# Fitting a nanobody to a STAS/SEC14 domain

Let's begin with a tryptophan. It sits on a helix of our target, a STAS/SEC14 domain-containing protein from Alphaproteobacteria, with acidic side chains on either side of its broad ring.

Here is the target: MQAPAQTIQIDHAHKLVEVRLSGFFTAEDAAWTGEELRASILALGTAAGEHVTLYDATDLSIAPNETVEAVKSMFANPQVRPLWARKVAIVSRSALGRMQLQRLREARGDIEIFDDRDAAMAWLLAA

And here is our starting binder, a nanobody: QLQLVETGGGLVKPGGSLRLSCVVSGFFFYYFRHAWVRQAPGKELEWVSSILQNEGEIYYEDSVKGRFTISTDNAKNTLYLQMSSLKPEDTAVYYCARVRGRRGIDTIAHWGQGTQVTVSS

Folding the sequences together gives this model.
Amino acid sequence: MQAPAQTIQIDHAHKLVEVRLSGFFTAEDAAWTGEELRASILALGTAAGEHVTLYDATDLSIAPNETVEAVKSMFANPQVRPLWARKVAIVSRSALGRMQLQRLREARGDIEIFDDRDAAMAWLLAA
Amino acid sequence: QLQLVETGGGLVKPGGSLRLSCVVSGFFFYYFRHAWVRQAPGKELEWVSSILQNEGEIYYEDSVKGRFTISTDNAKNTLYLQMSSLKPEDTAVYYCARVRGRRGIDTIAHWGQGTQVTVSS
């Protein structure tokens, strides 16, 4: 099983947060990624909430059910609502990966899922 | 902001008991691993116990096993260490920590200010 990894990069000019995910995530791994992401969003200051987020999950492994449920729980928590991006895109290469990611829409119906990074980026940056 | 605040330390005679508490601010306490670590005078930091409540994982350093119990109250975002059968060698500053690993001190991500435990006649 590939070790979990994440990177977070910020494009201040476009108010874009890019999260690259790879490997196999437990619920704890997802919690750590969420903490790092929230810290990055808070560092945006007044742009927090006006930003858009791309999750590049191209190399992300299928996760256990408890990981998906933990992520849904974190997305649904009203206390982090002020940090929500205006738009969220997730890129996943496999049909099975996209099916698993569709479950996150139960917590945030405004998540859009793509199989192509360029399409996701075009959608995020559109006015 | 993540803050970890320890309380419950004090002076106790050998054989006595204390319960340490650690209130953790922030979100999603249940999904994170937490630990108690300690530093005795003139000694290096020593891992004592860890818990990951979501997975039901609990570990203890050998010298405290059977005497100390780690637990959480998720509704209060609080970590506990119940200490019994205390010995003079348990004298240390005890720190609450959020950690990435099951054992050891090399994975501490955040820690508190500590609370002094003194076991003396």

Numbering runs sequentially along each chain, with no antibody scheme. Our tryptophan is target W32, on the helical stretch carrying E28, D29, E35 and R38. A second stretch of the target contributes A70, M74, N77, Q79 and V80. The binder's CDR1 loop spans both stretches, CDR2 meets E28, and CDR3 gathers around W32.

Every structure and binding outcome here is a computer prediction, and none is measured. Each trial starts from the best design so far and is compared with it.

## 1. R98H

We start in CDR3, where binder R98 lies against target W32 and forms a salt bridge with E35. With histidine there, the modelled interface deteriorates sharply, so arginine stays. The variant cannot be placed reliably on the target. Histidine is shorter and mostly uncharged, so it probably suits this acidic neighbourhood less well.

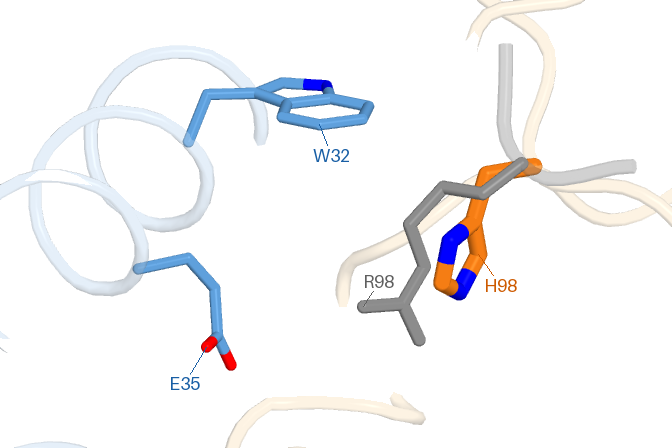
R98H beside target W32 and E35, with the old side chain in gray, the new one in orange and target residues in blue. In every panel, a dashed line is a polar contact in that particular model; the discussion ignores those that don't recur across predictions.

## 2. G101R

Binder G101, also in CDR3, has no lasting contact with the target. Arginine is predicted to boost binding, and we carry it forward. It only grazes target E28, but binder R33 now packs against E28, and binder R100 gains a salt bridge to target E36. Extra positive charge near these acids plausibly helps.

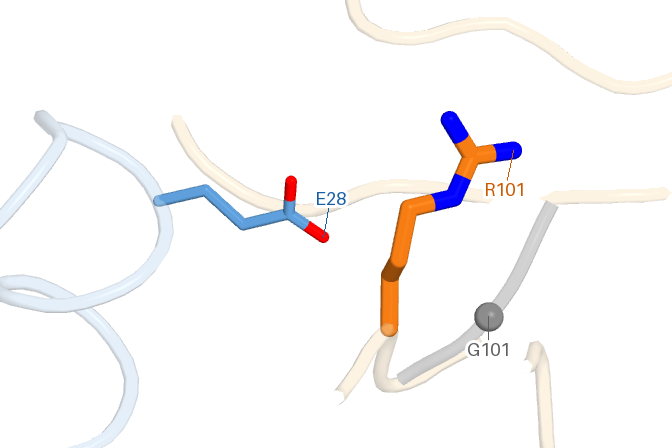
Close-up of G101R with target E28.

## 3. G26L + N54L

In CDR1, binder G26 makes no steady contact, while N54 in CDR2 just brushes target A27 and E66. The double leucine variant is a poorer predicted binder and is set aside. L54 rests on target A27, and L26 finds no partner. Binder H110 gains a hydrogen bond to target E35, but binder R33 loses its packing on E28, which may be part of the cost.

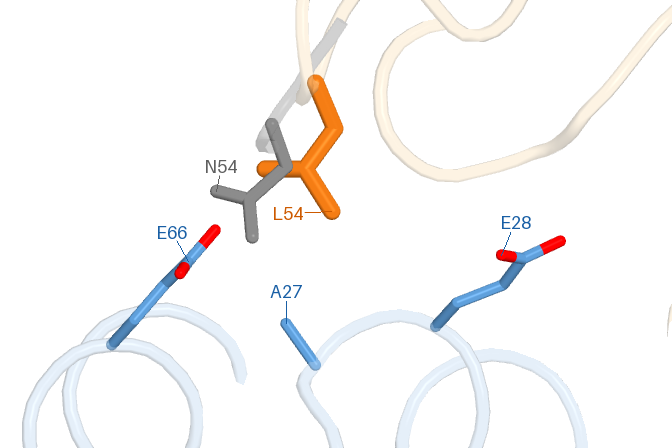
N54L shown with target A27, E28 and E66.

## 4. G26L + N54L + V99H

Take those same changes and add one at binder V99, a CDR3 residue that skims target E28 and W32. Together they are predicted to impair binding, and none is kept. L26 packs on target E35, while L54 and H99 make only glancing contact. Binder F27 gains backbone hydrogen bonds to target E35 and N77. Perhaps the losses outweigh this: binder L52 leaves target E28, and R100 loses its bridge to target E36.

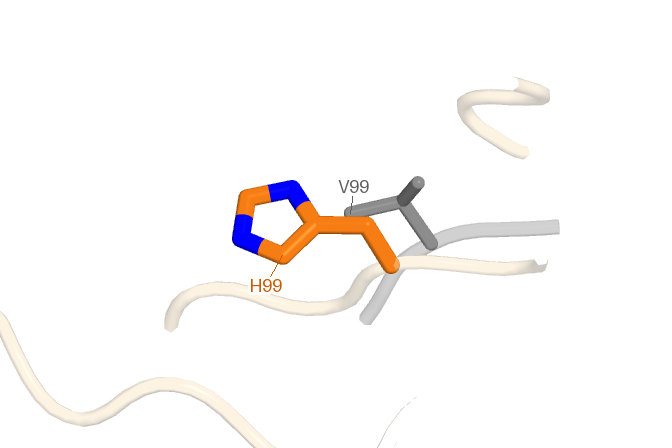
V99H, with no target residue near enough to draw.

## 5. R103G

Binder R103 sits in CDR3 without a regular partner on the target. Removing its side chain leaves predicted binding about the same, and we stay with arginine. The glycine is equally unengaged. Notice that binder R100 loses its bridge to target E36 here too, which suggests that this bridge alone matters little.

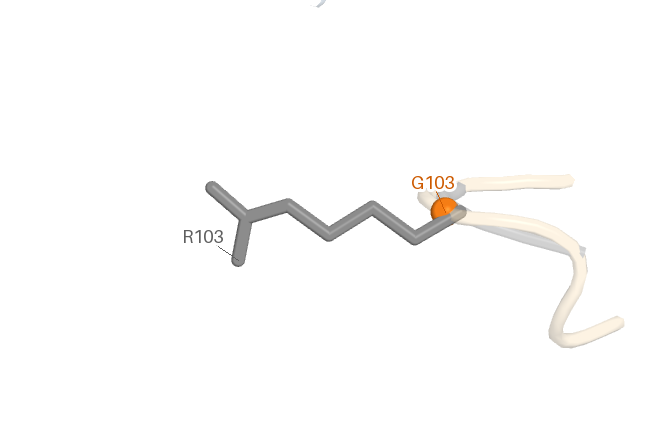
R103G, with no target residue close enough to appear.

## 6. F27E

Back in CDR1, binder F27 leans on target Q79 and V80. With glutamate, the modelled interface holds about level, and the change is not adopted. The new side chain forms a salt bridge with target R38 and hydrogen bonds with N77 and Q79. Those gains may be offset by lost packing, as binder F28 leaves target R38 and V80, and binder Y31 leaves M74.

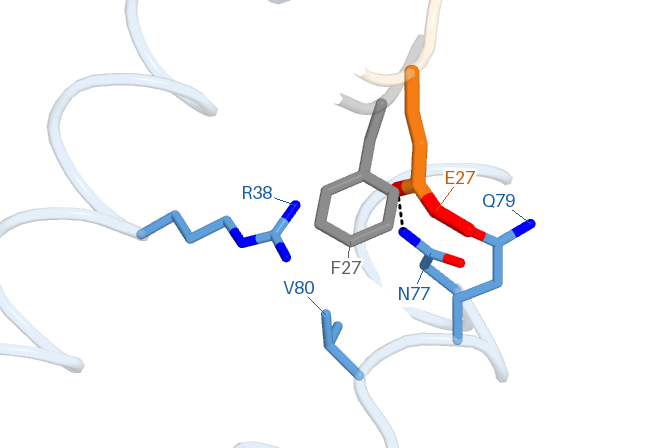
F27E among target R38, N77, Q79 and V80.

## 7. G26L + R103G

Neither binder G26 nor R103 holds on to the target. Changing both is predicted to diminish binding, so we keep neither change. L26 merely brushes target R38, while binder F28 loses its packing on R38 and V80. Since R103G alone is neutral, suspicion falls on the leucine, which may disturb CDR1 in this setting.

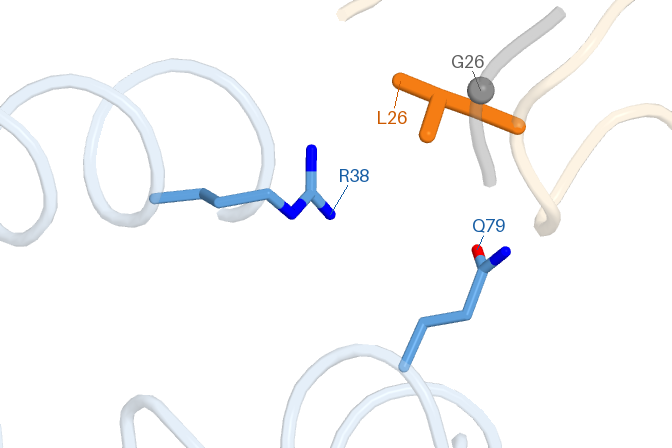
G26L with target R38 and Q79.

## 8. G26L + H34Y

Now pair that leucine with a change at binder H34, another CDR1 residue lacking steady target contact. Predicted binding is essentially unchanged, and the best design so far stands. L26 grazes target E35, Y34 stays out of contact, and binder F28, Y31 and F32 each lose some packing. Tyrosine might compensate for the leucine, though the contacts don't show how.

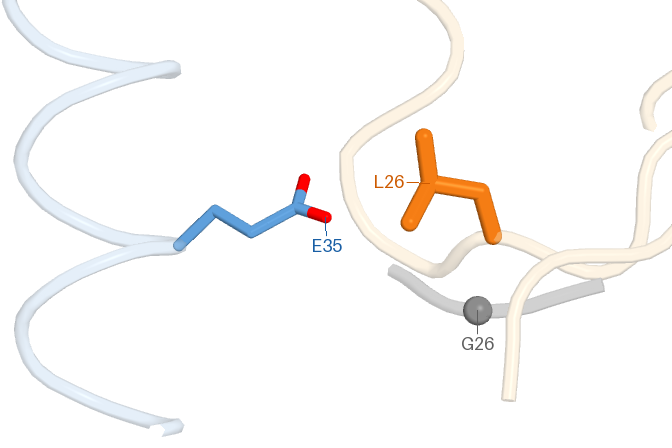
G26L beside target E35.

## 9. G26L + H34Y + V99H

Of these binder positions, only V99 reaches the target, lightly, at E28 and W32. The modelled interface improves, and all three changes go forward. L26 packs on target E35. Binder F27 gains packing on E35 and L42, plus a backbone hydrogen bond to E35. Y34 remains out of contact and H99 stays marginal. Only V99H separates this from trial 8, so it seems to help in this combination, perhaps by influencing loop shape.

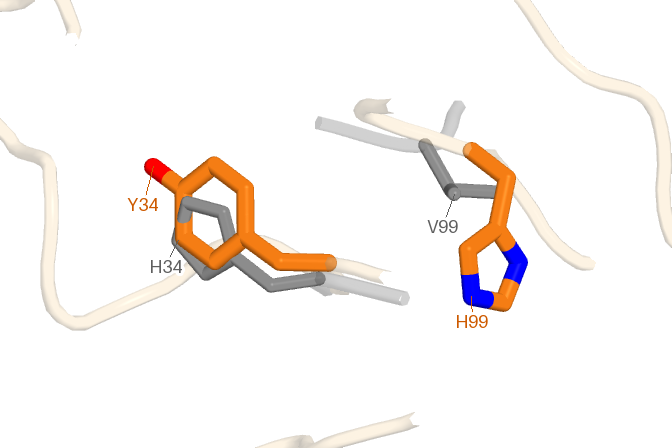
V99H and H34Y, with no target residue within drawing range.

## 10. R98N + H110F

Binder R98 and H110 both press on target W32, although R98 now lacks its bridge to E35. Replacing them gives a far poorer predicted binder, which we discard. N98 still packs on W32, F110 scarcely reaches it, and binder F27 loses contacts with target E35, L42 and N77. Lost positive charge would fit trial 1, but we cannot divide the blame between these changes.

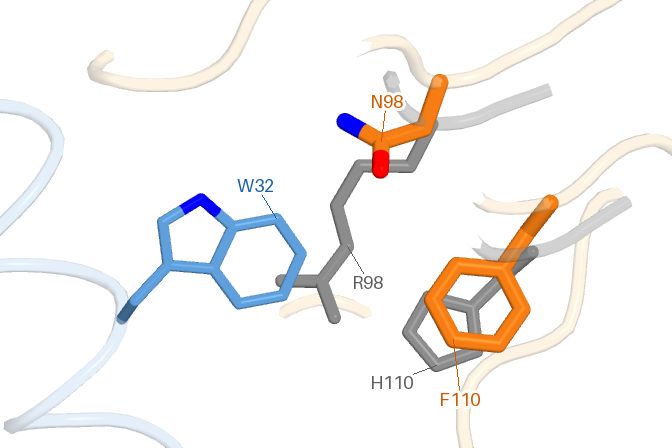
R98N and H110F around target W32.

## 11. L26G + H99V

Suppose we undo two changes. Binder L26 rests on target E35, and H99 skims E28 and W32. Reverting them makes little difference to predicted binding, so L26 and H99 remain. G26 loses contact and V99 stays peripheral. Binder F27 gives up its hold on target E35, but binder R98 regains its bridge there and L52 returns to target E28. These look like comparable arrangements, and they hint that the retained Y34 contributes indirectly.

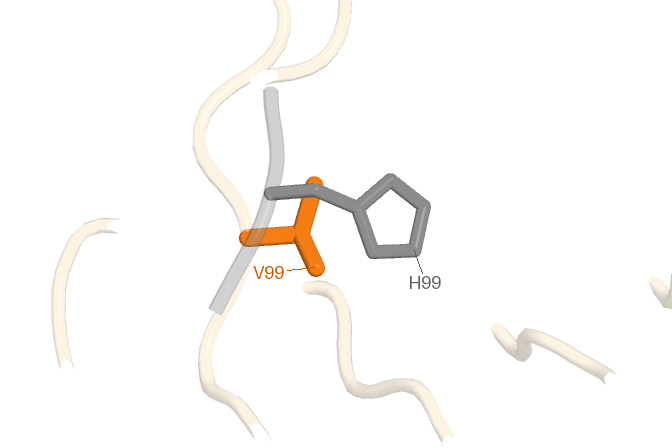
H99V, with no target residue near enough to show.

## 12. R33N

In CDR1, binder R33 both packs against target E28 and pairs with its charge. Asparagine is predicted to impair binding severely, and arginine keeps its place. N33 hardly reaches E28, and the salt bridge is gone. With no other contacts shifting, the likely lesson is that this position needs length and positive charge.

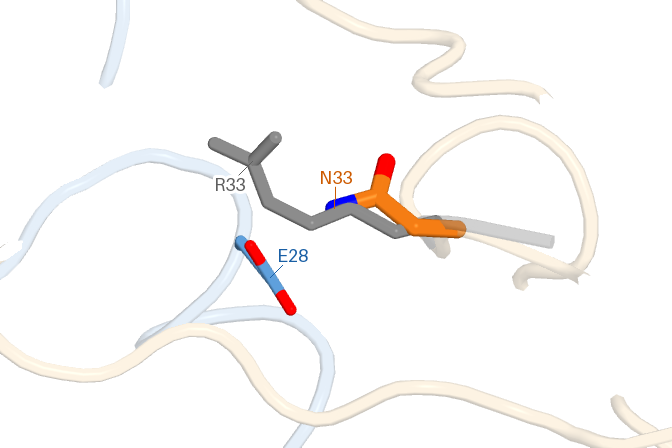
R33N next to target E28.

## 13. L26G + H99V + R101G

We repeat the reversions of trial 11 and also remove binder R101, which lightly touches target E28. The modelled interface deteriorates, so nothing is carried forward. Neither glycine makes steady contact, and binder F27 again loosens as R98 regains its bridge to target E35. The comparison with trial 11 isolates R101G, supporting the idea that a nearby positive charge helps even without close contact.

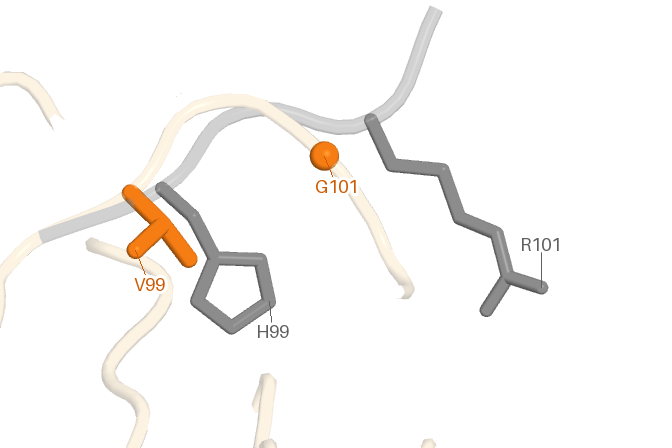
H99V and R101G, with no target residue close enough to draw.

## 14. Y31V

Binder Y31 in CDR1 spans both stretches of the target, touching A27, A31, A70 and M74. Valine makes a much poorer predicted binder and is rejected. It retains only target A27, while binder L26 and F27 lose their grip on E35. A small branched side chain apparently cannot cover the nonpolar patch that the ring does, and new contacts elsewhere fail to compensate.

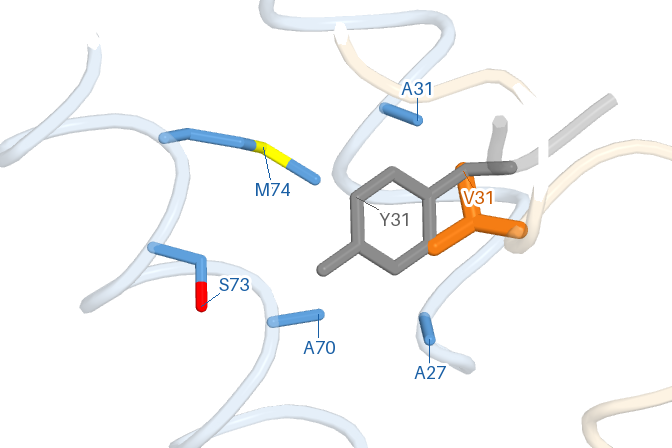
Y31V with target A27, A31, A70, S73 and M74.

## 15. F27Q + R98M + R102Y

Binder F27 now nestles among target E35, R38, L42, Q79, V80 and L83. In CDR3, R98 lies on target W32 and R102 grazes P4. This combination is predicted to diminish binding greatly, and we drop it. Q27 keeps the backbone hydrogen bonds and adds a bond to target Q79, but sheds packing on E35, L42 and L83. M98 still meets target W32, and Y102 packs on A3 and P4. No change is isolated, though once again a design without R98 fares badly.

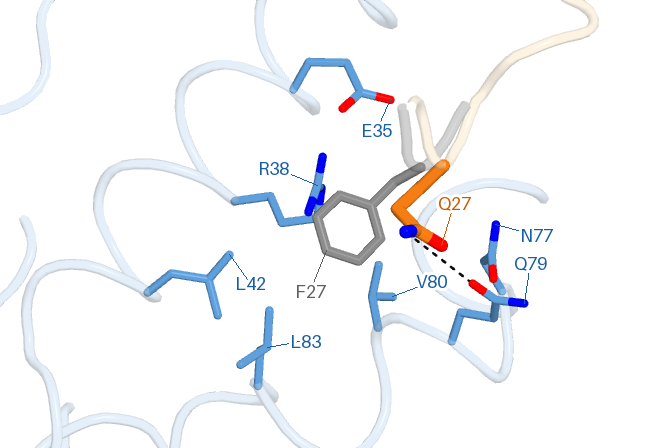
F27Q amid target E35, R38, L42, N77, Q79, V80 and L83.

## 16. F27I + F32H

Here binder F27, in that same pocket, changes alongside its CDR1 neighbour F32, which covers target A31, W32 and E35. Predicted binding stays roughly level, and both phenylalanines remain. I27 keeps the backbone bonds but packs only on target R38 and Q79. H32 preserves the old ring's contacts and adds a hydrogen bond to target E35, possibly balancing the lost packing.

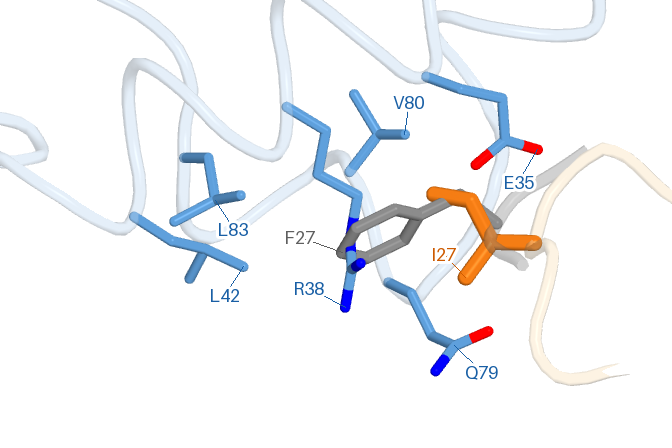
F27I with target E35, R38, L42, Q79, V80 and L83.

## 17. F27Y + N54L

We again change binder F27 in its pocket, this time with N54, which just brushes target A27. The pair is predicted to improve binding and gives us a new best design so far. Y27 preserves phenylalanine's packing and its backbone bonds to target E35 and N77, while L54 now packs on target E28. That added packing may help, but N54L also appears in the poorer designs of trials 3 and 4, so credit belongs to the pair.

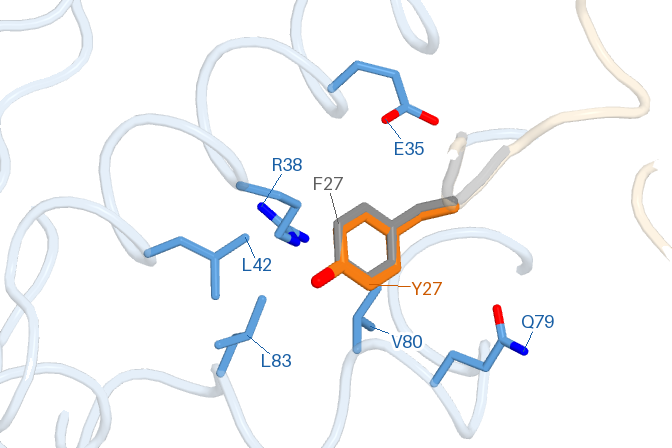
F27Y among target E35, R38, L42, Q79, V80 and L83.

## 18. R100M

In CDR3, binder R100 now forms a salt bridge with target D29 and lies against W32. With methionine, the modelled interface deteriorates, so arginine is retained. M100 makes no lasting contact, and although some contacts form elsewhere, binder Y27, F28 and R33 each lose packing. The charge probably helps hold this long side chain beside the tryptophan.

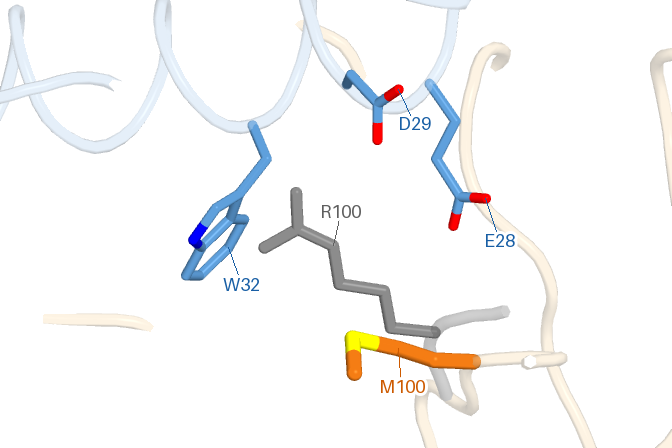
R100M with target E28, D29 and W32.

## What this target wants

The overall best design comes from trial 17. It carries G26L + F27Y + H34Y + N54L + V99H + G101R and is a far better predicted binder than the start, with a confidently modelled interface.

Here is its sequence: QLQLVETGGGLVKPGGSLRLSCVVSLYFFYYFRYAWVRQAPGKELEWVSSILQLEGEIYYEDSVKGRFTISTDNAKNTLYLQMSSLKPEDTAVYYCARHRRRRGIDTIAHWGQGTQVTVSS

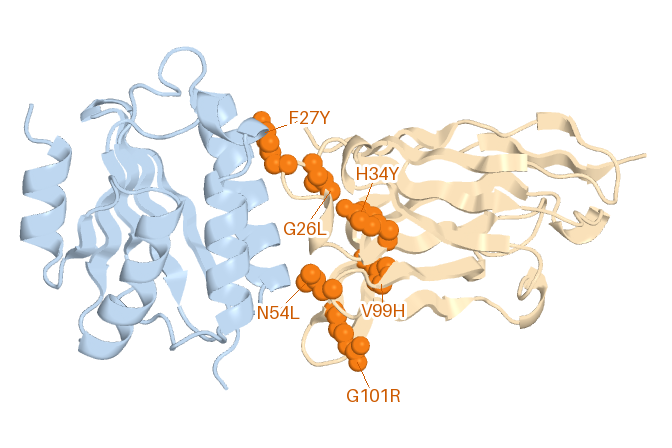
The whole final complex, with the target in pale blue, the binder in pale orange and side chains that differ from the start as orange spheres.

So what do the predictions favor? First, they favor arginines around target W32 and its acidic neighbours. Binder R33 pairs with E28, R100 pairs with D29, and R101 adds charge nearby. Binder R98 joins A109 and H110 against W32, and every design lacking it is predicted to bind far worse, even when the replacement still touches the ring.

Second, they favor an aromatic CDR1. Binder Y31 covers target A31, A70 and M74, and binder F32 meets W32. Binder F28, never varied, links the two stretches. Binder Y27 fills the pocket beside target R38, L42 and V80, with its backbone bonded to E35 and N77. This position is fairly forgiving: glutamate is tolerated, as is isoleucine alongside F32H.

Finally, binder L26, Y34, L54 and H99 are favored in particular combinations, so judge them in context. What the predictions advise against is shrinking binder Y31 or giving up the arginines at positions 33, 98, 100 and 101.